Nanobody mutations against a YraN family protein

The target is a YraN family protein from Paenibacillus, possibly a single domain of it.

Target sequence: MTKSRKAAGTEGERLAQEHLALYGYEILDVNWRCKAGELDIVAKKDGTLIFVEVRARTASSMHAFGAPQESVDYRKRMKLRRLAEIYLLQTGRSGVPVRFDVIAVTLASIGGASDIRHIQNAL

Starting nanobody, numbered sequentially along the chain: EVQLVESGGGLVQAGESLRLSCAASGSISGARLLGWYRQPPGKQREGVAAILSNDLLSYAESVKGRFAISKANAKNTVYLQMNSLRPEDTAVYYCKVWLGKDTYWGQGTQVTVSS

Structure prediction before any mutation:
Amino acid sequence: MTKSRKAAGTEGERLAQEHLALYGYEILDVNWRCKAGELDIVAKKDGTLIFVEVRARTASSMHAFGAPQESVDYRKRMKLRRLAEIYLLQTGRSGVPVRFDVIAVTLASIGGASDIRHIQNAL
Amino acid sequence: EVQLVESGGGLVQAGESLRLSCAASGSISGARLLGWYRQPPGKQREGVAAILSNDLLSYAESVKGRFAISKANAKNTVYLQMNSLRPEDTAVYYCKVWLGKDTYWGQGTQVTVSS
Repeated sequence: MTKSRKAAGTEGERLAQEHLALYGYEILDVNWRCKAGELDIVAKKDGTLIFVEVRARTASSMHAFGAPQESVDYRKRMKLRRLAEIYLLQTGRSGVPVRFDVIAVTLASIGGASDIRHIQNAL
Repeated sequence: EVQLVESGGGLVQAGESLRLSCAASGSISGARLLGWYRQPPGKQREGVAAILSNDLLSYAESVKGRFAISKANAKNTVYLQMNSLRPEDTAVYYCKVWLGKDTYWGQGTQVTVSS
């Protein structure tokens, strides 16, 4: 992967974490992995665990507008639910309320402002 | 442990300006979030402005174009320049520093804007 693509993904995740901190979320884990896959951010607010999927792209990435296939969204949703169950079990948090969010980050060109959209209950 | 002390609050007329300062007892150069929050009378504390990592700025919609957040790393100080103040800006203003794990808050400074 190119240096600019890797840097953009890392920047998007960093901005998503800072957005969550800005709005009072406690970040419990980042890039948590298990055999079944990985979770981008696990956060907590008001007694609820929030599993956050981060999606980052540059403002110039016009081709990212392609419509996602419904099967892709369904498969990702099921995978995230399975990963969340594993997380709850491994961390001893079974029975804790959960929520799934998406943070979409559009990275500005040099000198511009980045845009962050936080979509709660997105799955 | 970082201690934060806000100053620069006071009573002003609508349309006037104030500059708030937040002095930190330790280095702020590695902070992932430097922010100003406010609590209006009888309301929950809300975000006003923040400096994120890489010096990216975030502003509440209600203050865009009127407020400016800045920092001086050498002085371990965060500033909030508040221009064109309105009565609805009346609140206790708090400074926040988040280092990635630990969060620090100041005790607050009162800003009152009379009509």

All the structures and binding changes here are computed predictions, and none has been measured.

Round 1 tries R32H/S53K/W98V in the binder. Arg32 in CDR1 hydrogen-bonds to target Gln17 and forms a salt bridge with Glu18. Ser53 in CDR2 hydrogen-bonds to target Arg14 and Glu18, while Trp98 in CDR3 lies against target Gln17, Glu18, Ala21 and Ile27. The variant is predicted to lose affinity relative to the start, which remains the running best. No reliable pose emerges, and since all three old residues touch target Glu18, I can't single out a culprit.

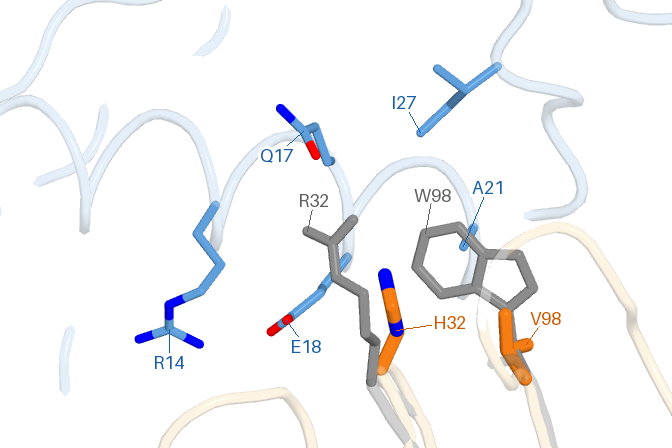
R32H and W98V overlaid on the earlier pose near target Arg14, Gln17, Glu18, Ala21 and Ile27, with old side chains gray, new ones orange and target residues blue. Throughout, dashed lines are the polar contacts of just the one model drawn; a bond that most other predictions lack is treated as absent in the text.

Round 2 makes R32T alone, replacing the arginine that reaches target Gln17 and Glu18. Compared with the running best, it produces looser predicted binding. The placement is uncertain, but threonine is neutral and probably too short to bridge those residues.

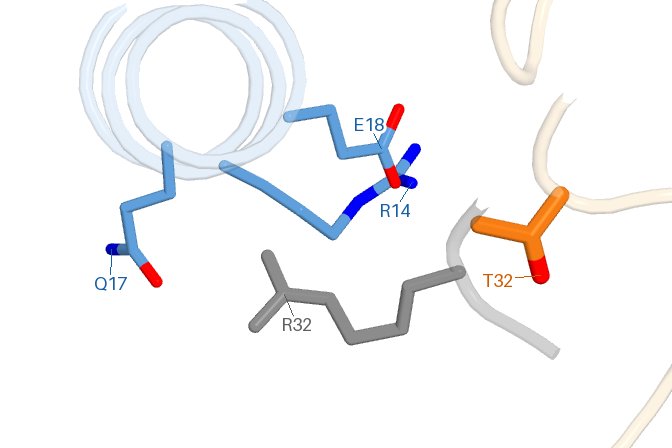
R32T near target Arg14, Gln17 and Glu18.

Round 3 puts R32L at the same site opposite target Gln17 and Glu18. If this mutation is made, binding is predicted to be poorer, and no convincing pose is found. Leucine offers more bulk than threonine but no polar group, so together they suggest that arginine's reach and charged tip matter.

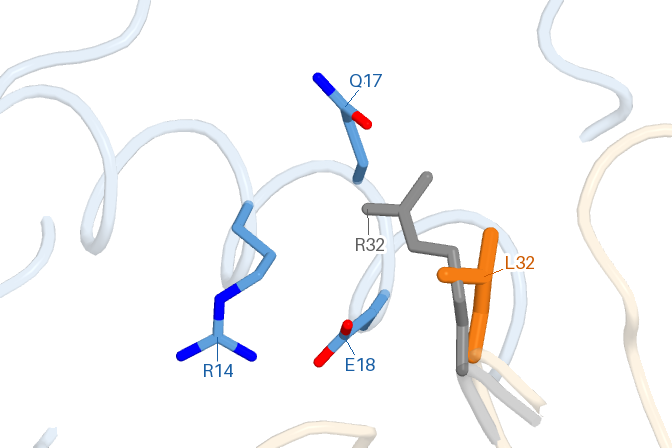
R32L overlaid on the earlier pose near target Arg14, Gln17 and Glu18.

Round 4 tests S53E, changing the serine that hydrogen-bonds to target Arg14 and Glu18. The modeled complex suggests that this loosens binding, though its geometry is unreliable. Glutamate could pair with target Arg14 in principle, but it likely crowds the site and repels Glu18.

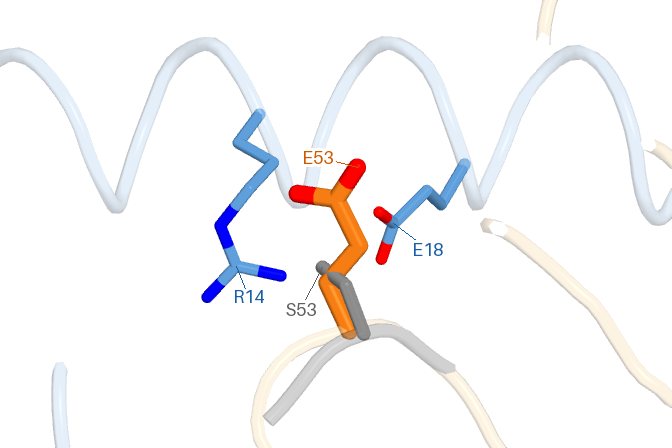
S53E overlaid on the earlier pose near target Arg14 and Glu18.

Round 5 combines L33F/A50Q/S58R. Binder Leu33 in CDR1 rests on target Ala21 and Leu22, and Ala50 and Ser58 in CDR2 just graze Leu22. This variant is expected to lose affinity and has no trustworthy pose. Three larger side chains around one leucine may be too much, but their effects can't be separated.

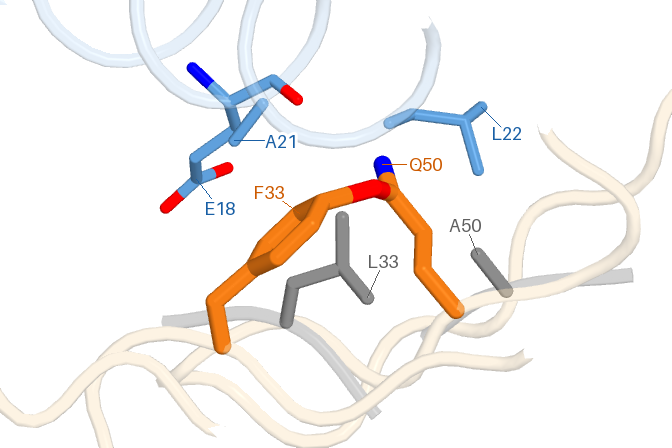
L33F and A50Q near target Glu18, Ala21 and Leu22.

Round 6 is L33A, trimming the leucine that covers target Ala21 and Leu22. Against the running best, it gives looser predicted binding. The model can't place it firmly, but a methyl group presumably leaves that hydrophobic patch poorly covered.

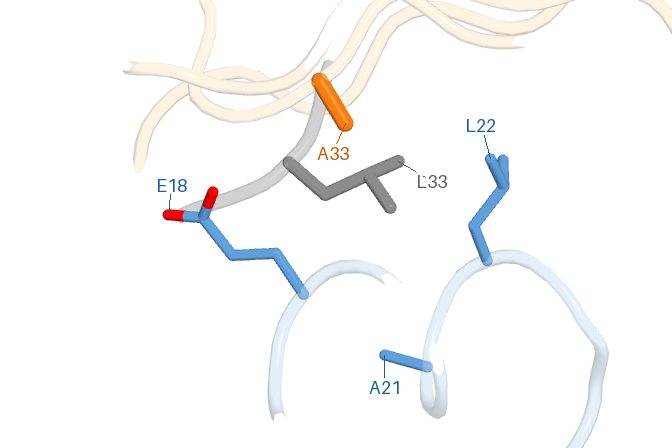
L33A near target Glu18, Ala21 and Leu22.

Round 7 tries L52I in CDR2, where the leucine only brushes target Glu18. With this mutation, predicted binding is poorer and the pose is uncertain. So light a contact doesn't explain the loss, although isoleucine's branch near the backbone might disturb the loop.

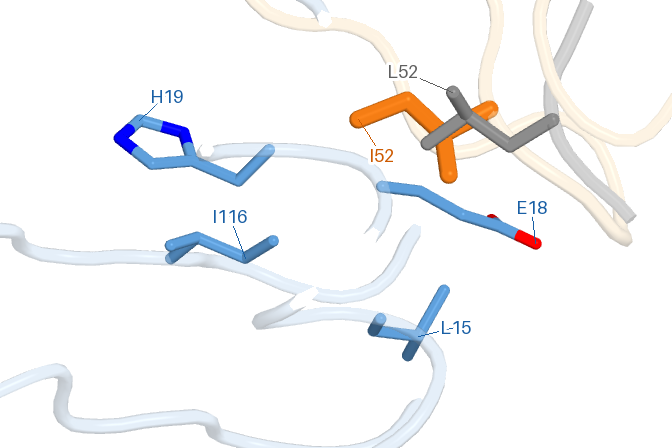
L52I near target Leu15, Glu18, His19 and Ile116.

Round 8 makes L52R/S53R/W98S. All three old residues meet target Glu18, with binder Ser53 also bonding to Arg14 and Trp98 also covering Gln17, Ala21 and Ile27. Modeling suggests that the combination loosens binding, without settling on a pose. Either crowding by the arginines or loss of the tryptophan's broad face could be responsible.

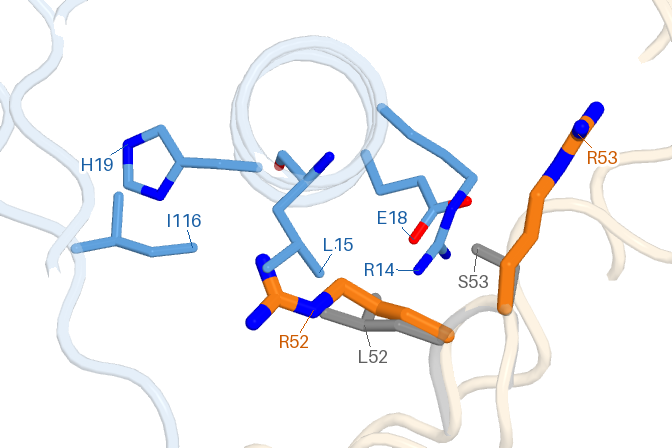
L52R and S53R overlaid on the earlier pose near target Arg14, Leu15, Glu18, His19 and Ile116.

Round 9 tests S58E, at the serine on the edge of target Leu22. The variant is predicted to gain affinity and becomes the running best. Binder Glu58 hydrogen-bonds to target His19 and lies against His19 and Leu22, so the longer side chain seems to reach a partner that serine can't. The pose also shifts, bringing binder Arg32 against target Arg14, Ala50 against Leu22 and Leu52 against Leu15. Binder Lys96 loses its hydrogen bond to the target Ala21 backbone, and Trp98 leaves target Ile27. The gain may come partly from this resettling.

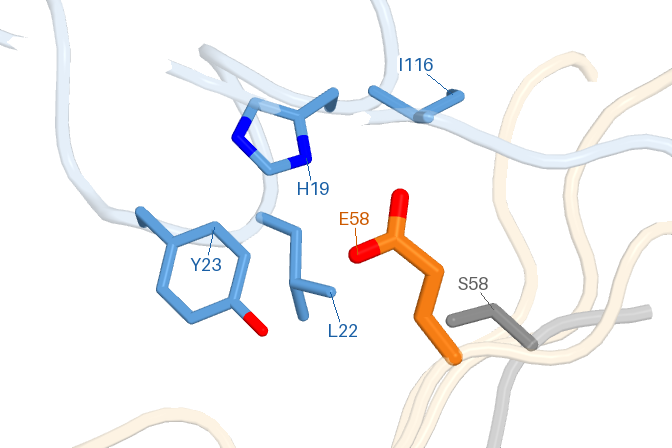
S58E near target His19, Leu22, Tyr23 and Ile116.

Round 10 applies R32K/L52N/E58R to that design. Binder Arg32 now bonds to the target Arg14 backbone as well as Gln17 and Glu18, Leu52 sits on target Leu15 and Glu18, and Glu58 holds target His19. Compared with the running best, predicted binding is much looser, with no dependable pose. Lysine keeps the charge but loses arginine's forked tip, asparagine gives up hydrophobic packing, and position 58 reverses charge. Any of these could contribute.

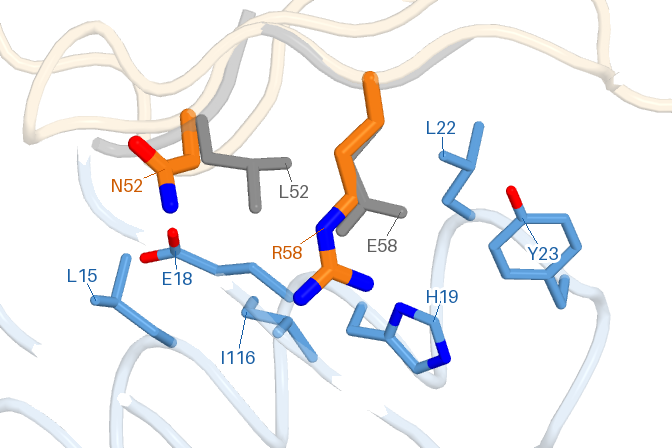
E58R and L52N overlaid on the earlier pose near target Leu15, Glu18, His19, Leu22, Tyr23 and Ile116.

Round 11 is A50K, at the alanine now tucked against target Leu22. If it is made, binding is expected to be far poorer. The pose is unresolved, but a long, charged side chain probably fits badly in a snug nonpolar spot.

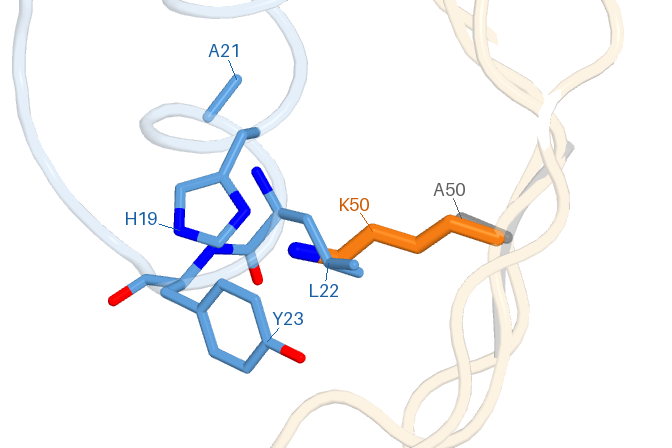
A50K overlaid on the earlier pose near target His19, Ala21, Leu22 and Tyr23.

Round 12 repeats L33A with binder Glu58 present, the leucine still resting on target Ala21 and Leu22. The model suggests that this greatly loosens binding and again offers no firm pose. Losses in both backgrounds argue that this hydrophobic contact helps anchor the interface.

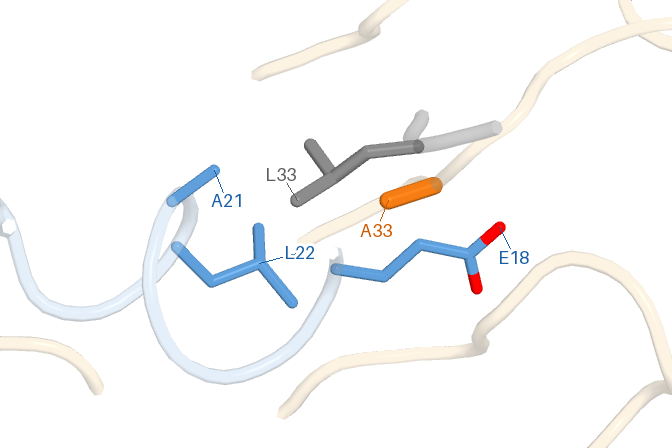
L33A near target Glu18, Ala21 and Leu22.

Round 13 tries S53R alone. The serine bonds to target Arg14 and Glu18, with a backbone hydrogen bond also involving Glu18. The variant is predicted to lose much of its affinity and can't be placed reliably. Both charges have now fared badly here, which suggests limited room or a need for serine's particular bonding geometry.

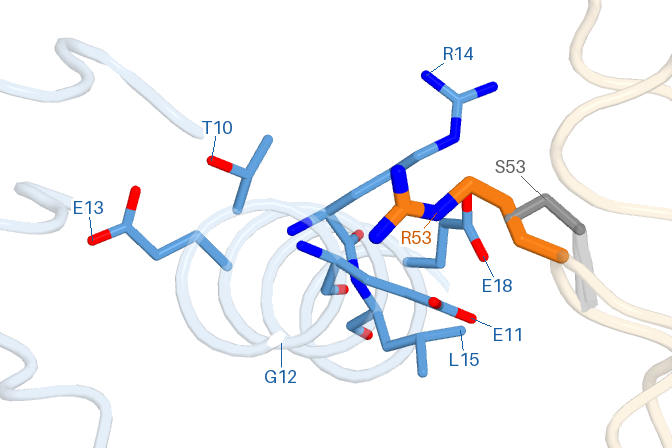
S53R overlaid on the earlier pose near target Glu11, Arg14, Leu15 and Glu18.

Round 14 makes N54L in CDR2, where the asparagine touches target Leu15 and hydrogen-bonds to Ser114. Compared with the running best, it produces tighter predicted binding and is carried forward alongside S58E. Binder Leu54 makes only light contact with target Glu11, Leu15 and Leu107, and binder Leu52 loses its packing on Leu15. These contacts don't account well for the gain, though a nonpolar side chain may be cheaper to bury beside the target's leucines.

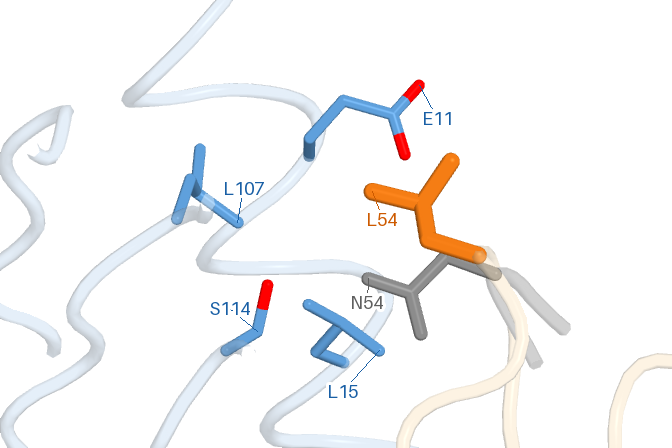
N54L near target Glu11, Leu15, Leu107 and Ser114.

Round 15 tests S53G, removing the side chain between target Arg14 and Glu18. With this mutation, predicted binding is far poorer and no clear pose is found. Glycine can't crowd anything, so smallness alone isn't enough. The hydroxyl likely matters, and added loop flexibility may also cost something.

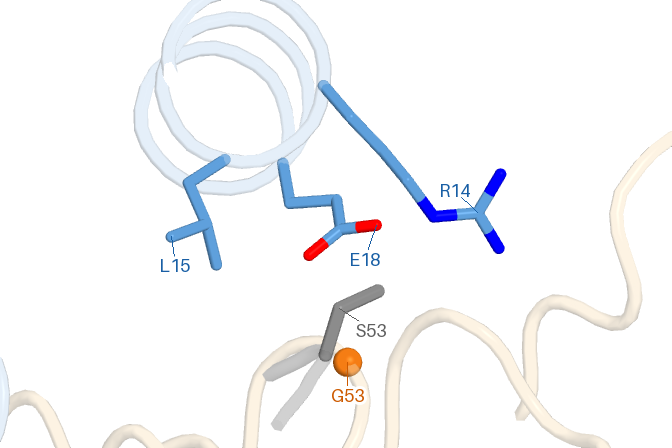
S53G overlaid on the earlier pose near target Arg14, Leu15 and Glu18.

Round 16 is Y59F, at a CDR2 tyrosine that just reaches target Tyr23. The modeled complex suggests essentially unchanged binding, so the running best stays. Binder Phe59 keeps the same faint contact, implying that the hydroxyl contributes little.

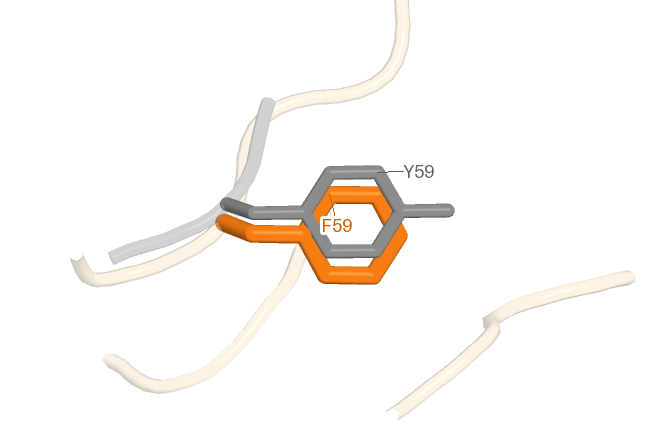
Y59F, with no target residue close enough to be drawn.

Round 17 tries L54P, replacing the leucine that skims target Glu11, Leu15 and Leu107. The variant is predicted to lose a great deal of affinity, and its placement is doubtful. Proline restricts the backbone and removes an amide hydrogen, which could distort the loop right beside binder Ser53.

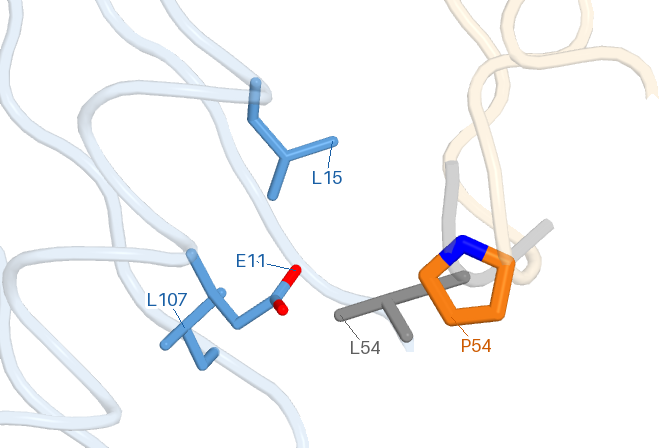
L54P overlaid on the earlier pose near target Glu11, Leu15 and Leu107.

Round 18 combines L56V/Y59F/T103N. Binder Leu56 in CDR2 lies on target Leu15, Ser114, Asp115 and Ile116, Tyr59 grazes target Tyr23, and Thr103 in CDR3 has no lasting target contact. Against the running best, the set gives tighter predicted binding, and all three mutations are kept. Binder Val56 retains target Leu15 and Ser114, Phe59 gains a backbone hydrogen bond with target Tyr23, and Asn103 still makes no steady contact. Binder Leu52 also regains target Leu15. The smaller valine may let CDR2 settle differently, but Y59F alone was neutral and the other two aren't isolated, so the credit belongs to the set.

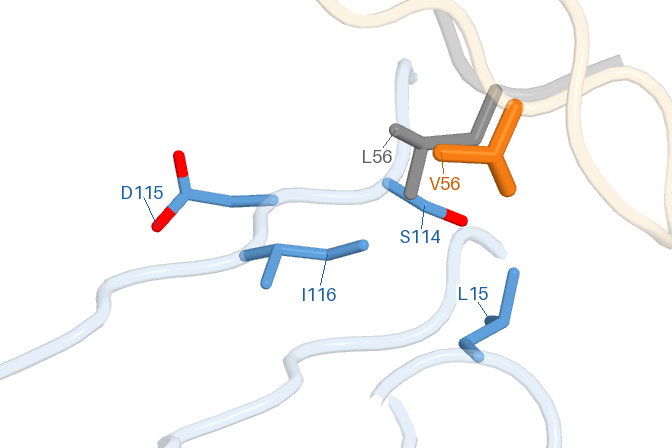
L56V near target Leu15, Ser114, Asp115 and Ile116.

Round 19 makes L54D, where the leucine now rests against target Glu11. If it is made, binding is expected to be far poorer, so the running best is unchanged. There is no reliable pose, but aspartate would plausibly put a negative charge beside target Glu11 and the nonpolar Leu15, a worse match than either leucine or neutral asparagine.

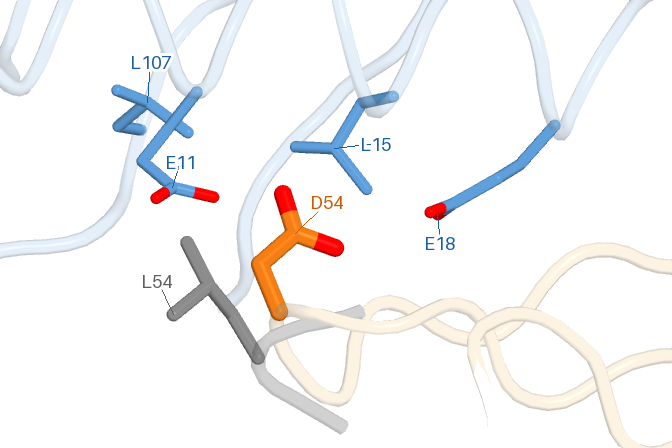
L54D overlaid on the earlier pose near target Glu11, Leu15, Glu18 and Leu107.

The best design overall is N54L/L56V/S58E/Y59F/T103N. It is predicted to bind far better than the start, with moderate confidence in the modeled interface.

Final sequence: EVQLVESGGGLVQAGESLRLSCAASGSISGARLLGWYRQPPGKQREGVAAILSLDVLEFAESVKGRFAISKANAKNTVYLQMNSLRPEDTAVYYCKVWLGKDNYWGQGTQVTVSS

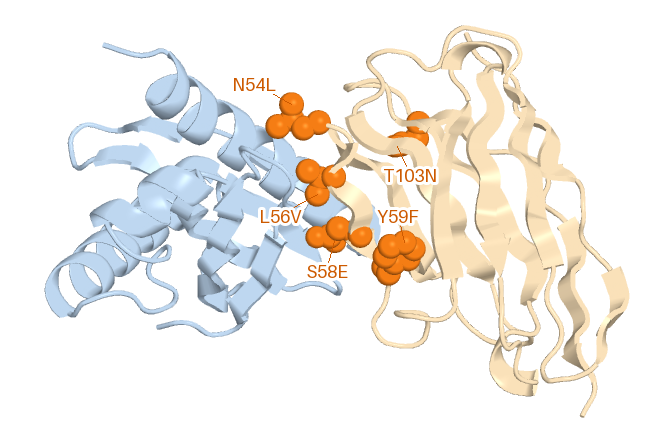
The whole final complex, with the target pale blue, the binder pale orange and side chains that differ from the start as orange spheres.

The predictions favor a binder that follows the target's helical stretch from Glu11 to Tyr23, with polar contacts centered on Glu18. Binder position 32 prefers arginine, which reaches target Gln17, Glu18 and the Arg14 backbone despite the like charge nearby. Position 53 prefers serine's small hydroxyl between target Arg14 and Glu18, and position 58 does well with glutamate reaching target His19.

Around those bonds, the models favor close nonpolar packing. Binder Leu33 covers target Ala21 and Leu22, the small Ala50 fits against Leu22, and Leu52 and Val56 meet Leu15. Leucine is the best residue tried at position 54, beside target Glu11. Binder Trp98 lies on target Glu18 and Ala21, and framework Tyr37 bonds to the Ala21 backbone and rests on Leu22, though neither is tested alone. Position 59 accepts either tyrosine or phenylalanine.

On these predictions, avoid shorter neutral residues at binder position 32, charge or glycine at 53, alanine at 33, lysine at 50, isoleucine at 52, and proline or aspartate at 54. Those variants all lack dependable poses, so the structural reasons for avoiding them remain inferences.